Researcher: A phenylalanine sits among the small, nonpolar residues on the strands of this target, a porin family protein, with a two-helix minibinder lying across it.

Target sequence: MRLFAASLLLSAFATPAFAQDSDKPFEGASATAITGVDFTSEPGNNATGVIYGGQLGYDVQRGKTVFGVEGEVTGSSSKGCGGSAIFSYCSKQDRDLYVGGKIGRVVGDSTLLYAKVGYTNNRLTGSYVDNTTTPATSGSGSNVLDGVRGGVGVEQKLGKSLSLKAEYRYSNYEGSYSRNQGVVGLGFHF

Starting binder: DDEEERFIAMGLLIVEILLSLAEKFEKKGSPNSLKAAEVLKAGAEITYDIVLEIKEEEEEEDQ

Here is the predicted structure of the unmutated complex.
């Protein structure tokens, strides 16, 4: 079933209209600046923030099909706090790393629809203040979480070098920690 | 030719990366890690199917 579905999709999109204005619009290396909204979730502590960072990618294209690899580094302003006036807890984003693969299909002459999946590594800083003790106690520490990220997006070439993308992604990490992100990016294709 | 060889090589690289990551998550063994491994394996399988389709096209041309 899955083998036939992938073959049918490739065949269905490989046939019409490859009278190409640009032979391989997505082939090669690219760098993309991204920004967007970061929704982080963990039990009892949800947060929203701004995500920002950059991506480096390398794509190869055959007909309308694209394979690629991508690395990404981001920061986020997401910080969530919970608890009470007597005991409080906060969790904030430090940095996120991603590496993964991409598969895409060119639609029309210059639009790429893609999906990606890969590994993400997120560093968080947690802190607490406990006022039930005398004197009050506090602490903090960082934790590094492994996760998986999947996403879908669209990338529109704006000429030979520039592109604009929109991407939605979901990341699931250790400890019931997850992130939902909507990002836009401005890409440069070399 | 060189173009098809590069495309096939990239596809196989992606498959290898995704399967290696899937093994990492399988070794963790939690329910969420096993679901992550399933997603990674599905991505690898789709990629591999496309690679096989390209190789089948080459075999037909050589006949």
């Amino acid at each position: 079933m899955r083998l036939f579905a992938a073959s049918l999709l490739l065949s269905a999109f490989a046939t019409p209209a490859f009278a190409q204005d640009s032979d391989k619009p997505f082939e090669g290396a690219s760098a993309t600046a991204i920004t967007g909204v970061d929704f982080t979730s963990e039990p009892g502590n949800n947060a929203t923030g701004v995500i920002y960072g950059g991506q480096l990618g390398y794509d190869v294209q055959r007909g309308k099909t694209v394979f690629g690899v991508e690395g990404e580094v981001t920061g986020s302003s997401s910080k969530g706090c919970g608890g009470s006036a007597i005991f409080s807890y906060c969790s904030k984003q430090d940095r996120d790393l991603y590496v993964g693969g991409k598969i895409g299909r060119v639609v029309g002459d210059s639009t790429l629809l893609y999906a990606k999946v890969g590994y993400t590594n997120n560093r968080l800083t947690g802190s607490y203040v406990d006022n039930t003790t005398t004197p009050a106690t506090s602490g903090s520490g960082s934790n590094v979480l492994d996760g998986v990220r999947g996403g879908v997006g669209v990338e529109q070439k704006l000429g030979k070098s520039l592109s604009l993308k929109a991407e939605y992604r979901y990341s699931n990490y250790e400890g019931s920690y997850s992130r939902n992100q909507g990002v836009v990016g401005l890409g440069f294709h070399f | 030719d060189d173009e098809e060889e590069r495309f096939i090589a990239m596809g196989l690289l992606i498959v290898e990366i995704l399967l290696s990551l899937a093994e990492k998550f399988e070794k963790k063994g939690s329910p969420n890690s096993l679901k992550a491994a399933e997603v990674l394996k599905a991505g690898a399988e789709i990629t591999y199917d496309i690679v096989l389709e390209i190789k089948e096209e080459e075999e037909e041309e050589d006949q």

Modeller: That is target Phe67, and both helices reach it. All structures and binding changes here are computational predictions, not measurements. Each mutant is compared with the template, the best design so far.

Researcher: What does Phe7→Lys do in the binder's first helix?

Modeller: It is computed to be unfavorable. Phe7 rests against target Val60, Gln61, Arg62, Thr65, Val66 and Phe67, whereas the mutant cannot be placed reliably. A charged group probably suits this partly nonpolar patch poorly.

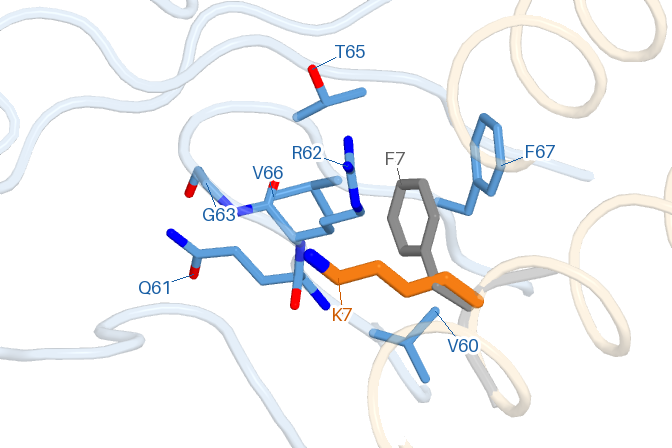
Phe7→Lys laid onto the template's pose, with the old side chain gray, the new one orange, and target residues including Val60, Arg62 and Phe67 blue. These views use one predicted model apiece and draw its polar contacts as dashes; the discussion ignores those that don't recur across predictions.

Researcher: And Phe25→Tyr, farther along that helix?

Modeller: This mutant is expected to be a weaker binder. Phe25 covers target Tyr119, Gly147 and Val148. With tyrosine there is no dependable binding arrangement, so contacts cannot explain the cost of the added hydroxyl.

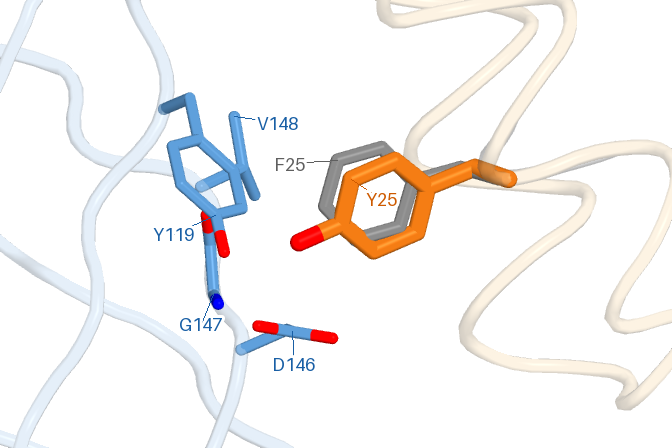
Phe25→Tyr beside target Tyr119, Asp146, Gly147 and Val148.

Researcher: What about Thr47→Ile in the second helix?

Modeller: Affinity is expected to stay about the same. Either side chain meets target Phe67, while elsewhere binder Lys24 stops resting on target Tyr119. The extra hydrophobicity brings no evident gain, and the template keeps threonine.

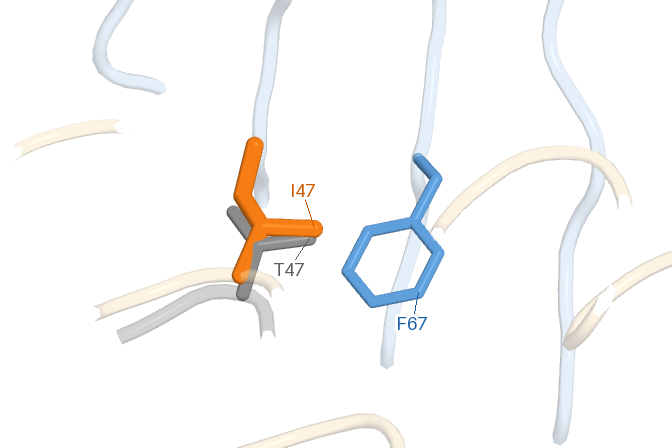
Thr47→Ile beside target Phe67.

Researcher: How does Ile14→Trp fare, midway along the first helix?

Modeller: It is expected to reduce affinity. Ile14 lies against target Phe67, Gly68 and Gly101, but the mutant's placement is uncertain. Glycines let a helix approach closely, which may leave too little room for tryptophan.

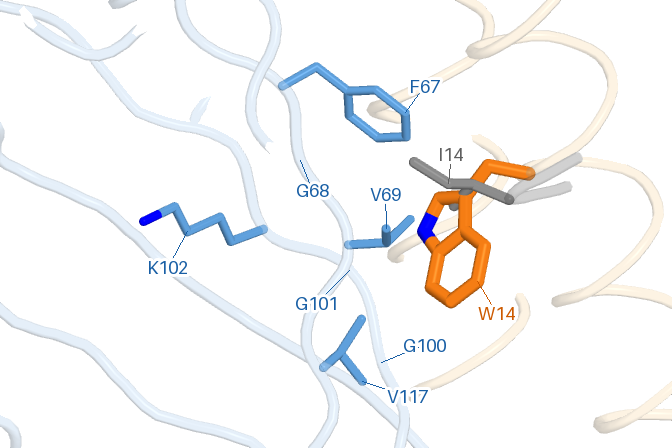
Ile14→Trp with target residues including Phe67, Gly68 and Gly101.

Researcher: And Ile46→Val in the second helix?

Modeller: That is computed to be neutral. Both residues only graze target Ile103, so losing a carbon probably removes little buried surface.

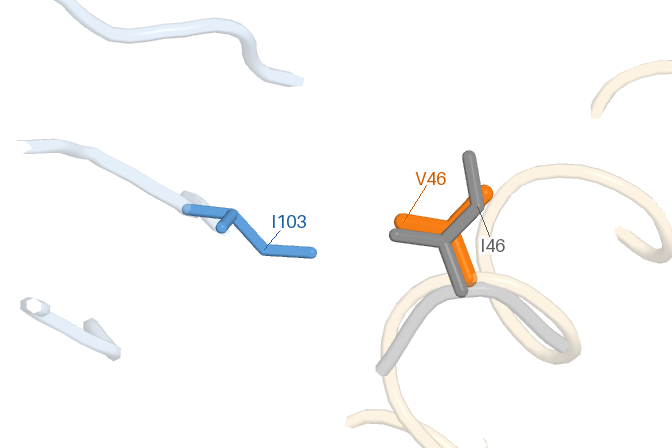
Ile46→Val beside target Ile103.

Researcher: Back at binder position 7, what about Phe7→Gln?

Modeller: A weaker binder is expected. The ring's broad contact with the target strands around Val60 and Phe67 gives way to an uncertain placement. Glutamine is uncharged, so the problem it shares with lysine may be polarity.

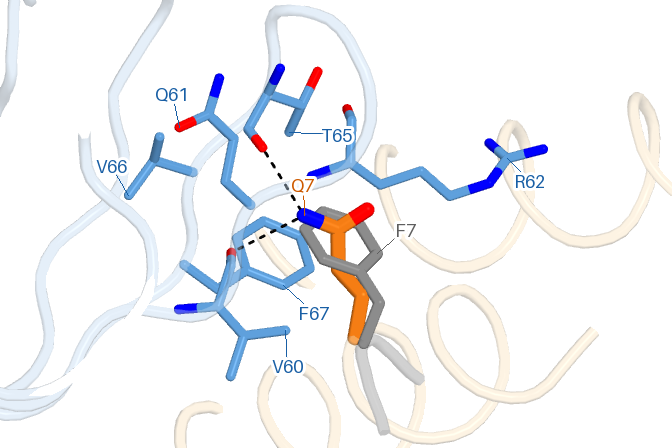
Phe7→Gln with target residues including Val60, Arg62 and Phe67.

Researcher: What follows from Asp49→Asn in the second helix?

Modeller: No appreciable change in affinity is expected. Neither residue engages the target consistently, which probably explains why removing the charge matters little.

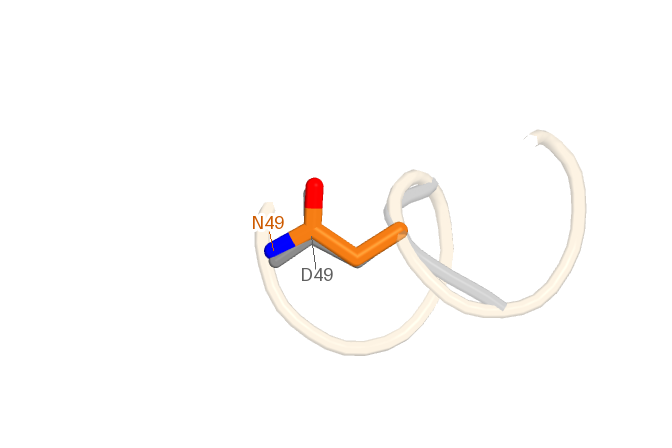
Asp49→Asn, with the old binder laid onto the new pose and no target residue near enough to draw.

Researcher: And Phe25→Glu in the first helix?

Modeller: It is computed to be about neutral, and is not kept. The ring's contacts with target Tyr119, Gly147 and Val148 dwindle to a brush with Val148, and the binder shifts. Binder Met10, Leu21 and Lys24 gain contacts with target Gly68, Val117 and Val148, respectively. Meanwhile, binder Phe7 loses target Val66, and binder Ile14 loses target Gly68 and Gly101. The gains may offset the losses, so a ring here seems dispensable, although why tyrosine fares worse remains unclear.

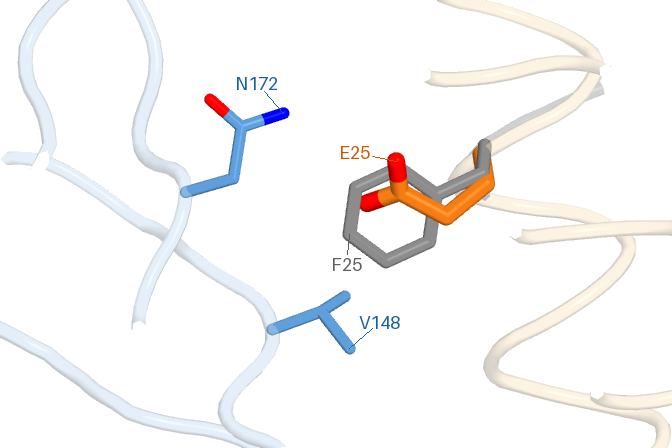
Phe25→Glu near target Val148 and Asn172, with the old binder laid onto the new pose.

Researcher: What does Ala36→Met do in the second helix?

Modeller: It is expected to enhance affinity greatly. Alanine reaches only target Val148, while methionine extends to Gly147 and Glu174 as well. Its long, flexible, nonpolar chain probably fills space that a methyl group leaves open. This mutant becomes the template.

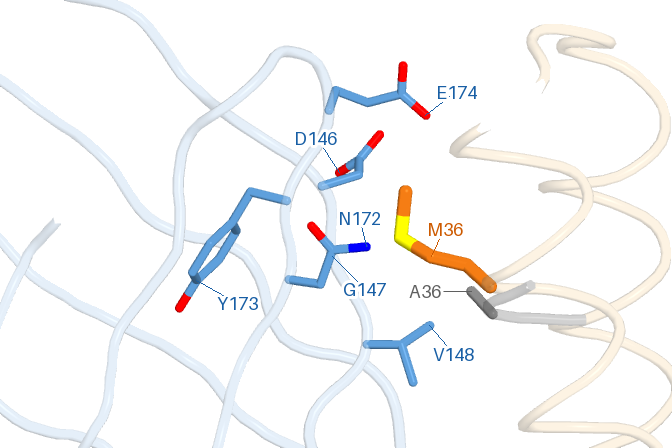
Ala36→Met with target residues including Gly147, Val148 and Glu174.

Researcher: How about Leu21→Phe in the first helix?

Modeller: This mutant is expected to be a stronger binder. In the template, leucine touches target Tyr119; phenylalanine keeps that contact and adds target Val99, plausibly because its broad ring spans the pair. Binder Met10 also gains target Gly68, and binder Leu13 gains target Val69, so the benefit may not be wholly local. The template now carries Phe21 and Met36.

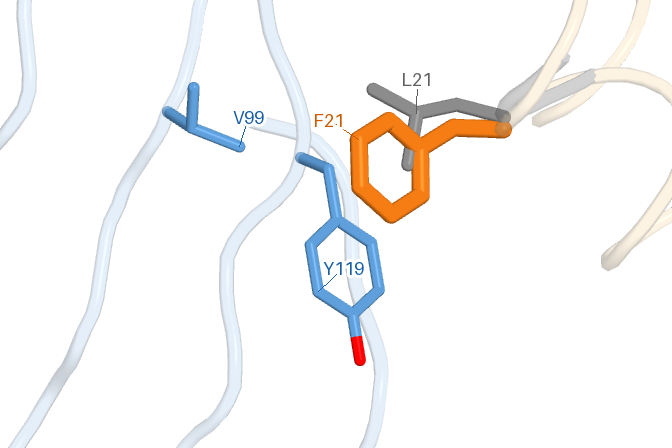
Leu21→Phe beside target Val99 and Tyr119, with the old binder laid onto the new pose.

Researcher: And Met10→Ile in the same helix?

Modeller: The mutation is computed to be unfavorable. Methionine spans target Tyr58, Val60, Phe67, Gly68 and Val69, but isoleucine misses Gly68 and Val69. Binder Asn32 also loses a hydrogen bond to the backbone of target Tyr173, though binder Val39 picks up target Val148. The shorter, branched chain seems to lack the reach, and methionine stays.

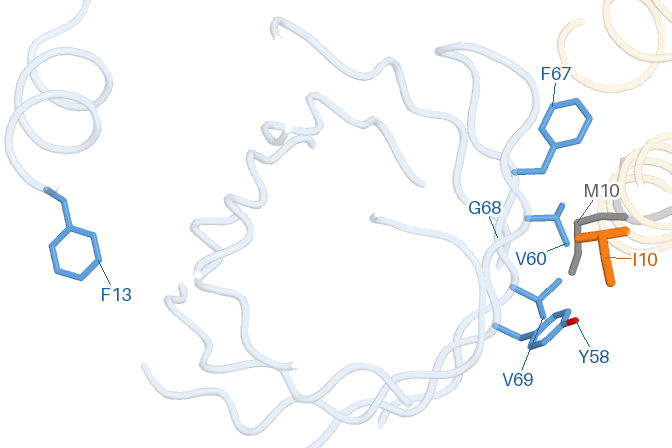
Met10→Ile with target residues including Tyr58, Val60, Phe67 and Val69.

Researcher: What happens with Phe7→Met?

Modeller: A comparable binder is expected. Methionine retains target Val60, Gln61, Arg62 and Phe67, giving up Thr65 and Val66. Alongside the lysine and glutamine mutants of the earlier template, this suggests that nonpolar bulk matters more here than aromaticity. The template keeps Phe7.

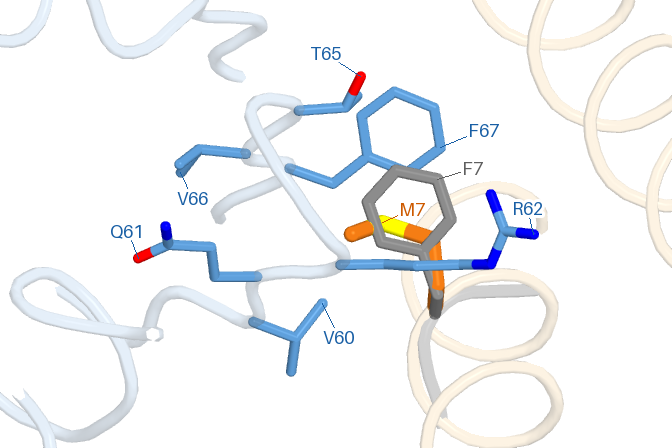
Phe7→Met with target residues including Val60, Gln61, Arg62 and Phe67.

Researcher: And Glu4→His, near the binder's amino terminus?

Modeller: It is expected to reduce affinity. Glutamate lies along target Arg62 and forms a salt bridge with it, whereas histidine hardly reaches it. Losing that charge pair is the likely cost.

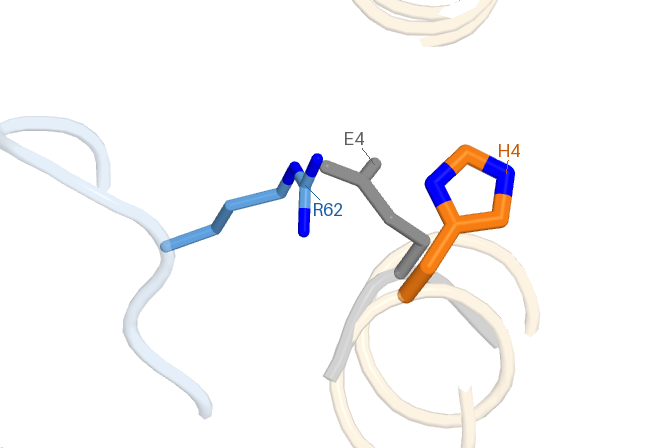
Glu4→His beside target Arg62.

Researcher: What about Glu3→His next door?

Modeller: That is computed to be neutral, so glutamate stays. Histidine still touches target Lys24, but exchanges the salt bridge for a hydrogen bond to the backbone of target Gln61. Binder Lys24 also settles against target Asp146, and binder Val39 against target Val148. These additions may compensate.

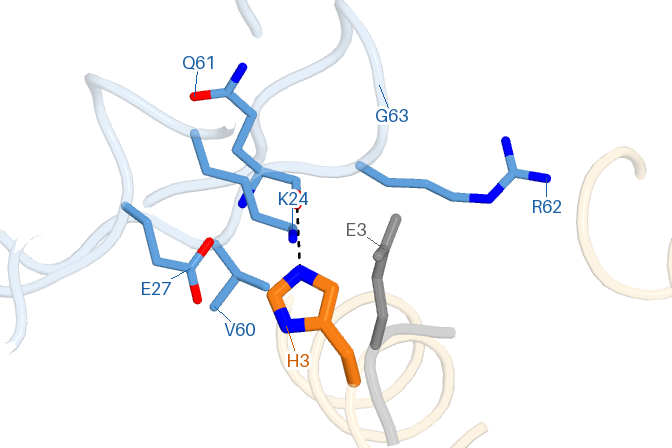
Glu3→His with target residues including Lys24, Glu27 and Gln61.

Researcher: And Lys24→Glu in the binder's first helix?

Modeller: Affinity is expected to be essentially unchanged. Lysine leans on target Tyr119 and forms a salt bridge with target Asp146, while glutamate has no lasting partner. Binder Val39 gains target Val148, and binder Glu3 no longer rests against target Lys24. The contacts do not clearly explain the tolerance, and the mutation is not kept.

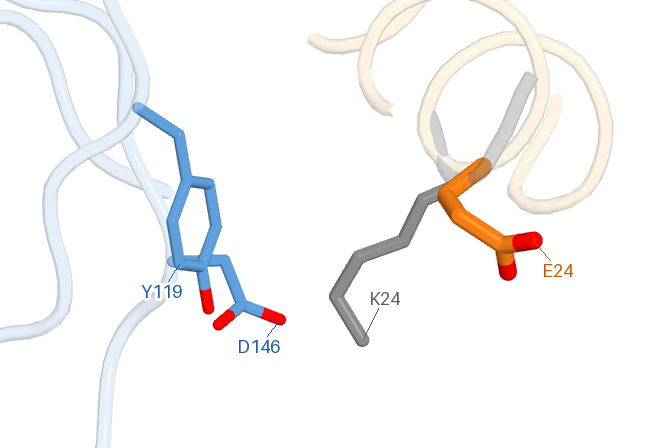
Binder Lys24→Glu beside target Tyr119 and Asp146.

Researcher: Which design comes out best overall?

Modeller: The one carrying Leu21→Phe and Ala36→Met. It is expected to be a much stronger binder than the starting design, and its interface is predicted with confidence.

Final binder: DDEEERFIAMGLLIVEILLSFAEKFEKKGSPNSLKMAEVLKAGAEITYDIVLEIKEEEEEEDQ

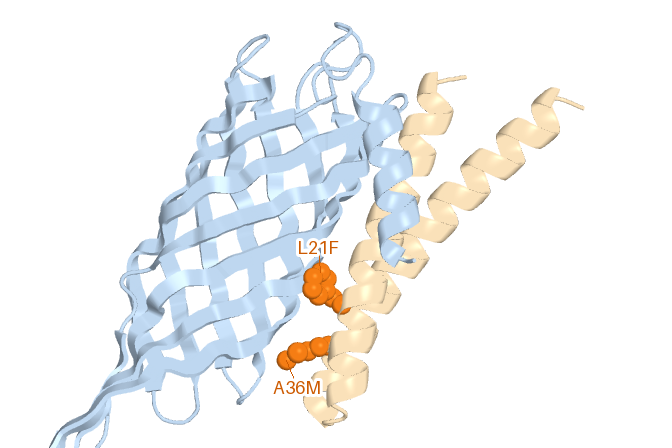
The whole final complex, with the target pale blue, the binder pale orange, and the side chains from Leu21→Phe and Ala36→Met as orange spheres.

Researcher: So what does this target want from a binder?

Modeller: The predictions favor nonpolar side chains sized to its strands: methionine at binder position 36 over target Gly147 and Val148, and phenylalanine at binder position 21 across target Val99 and Tyr119. Around target Phe67, they favor a binder with phenylalanine or methionine at 7, methionine's reach at 10 and isoleucine's compactness at 14. Among the salt bridges, binder Glu4 with target Arg62 appears worth preserving, while those from binder positions 3 and 24 seem individually expendable. In the binder, the predictions argue against lysine or glutamine at 7, isoleucine at 10, tryptophan at 14, histidine at 4 and tyrosine at 25.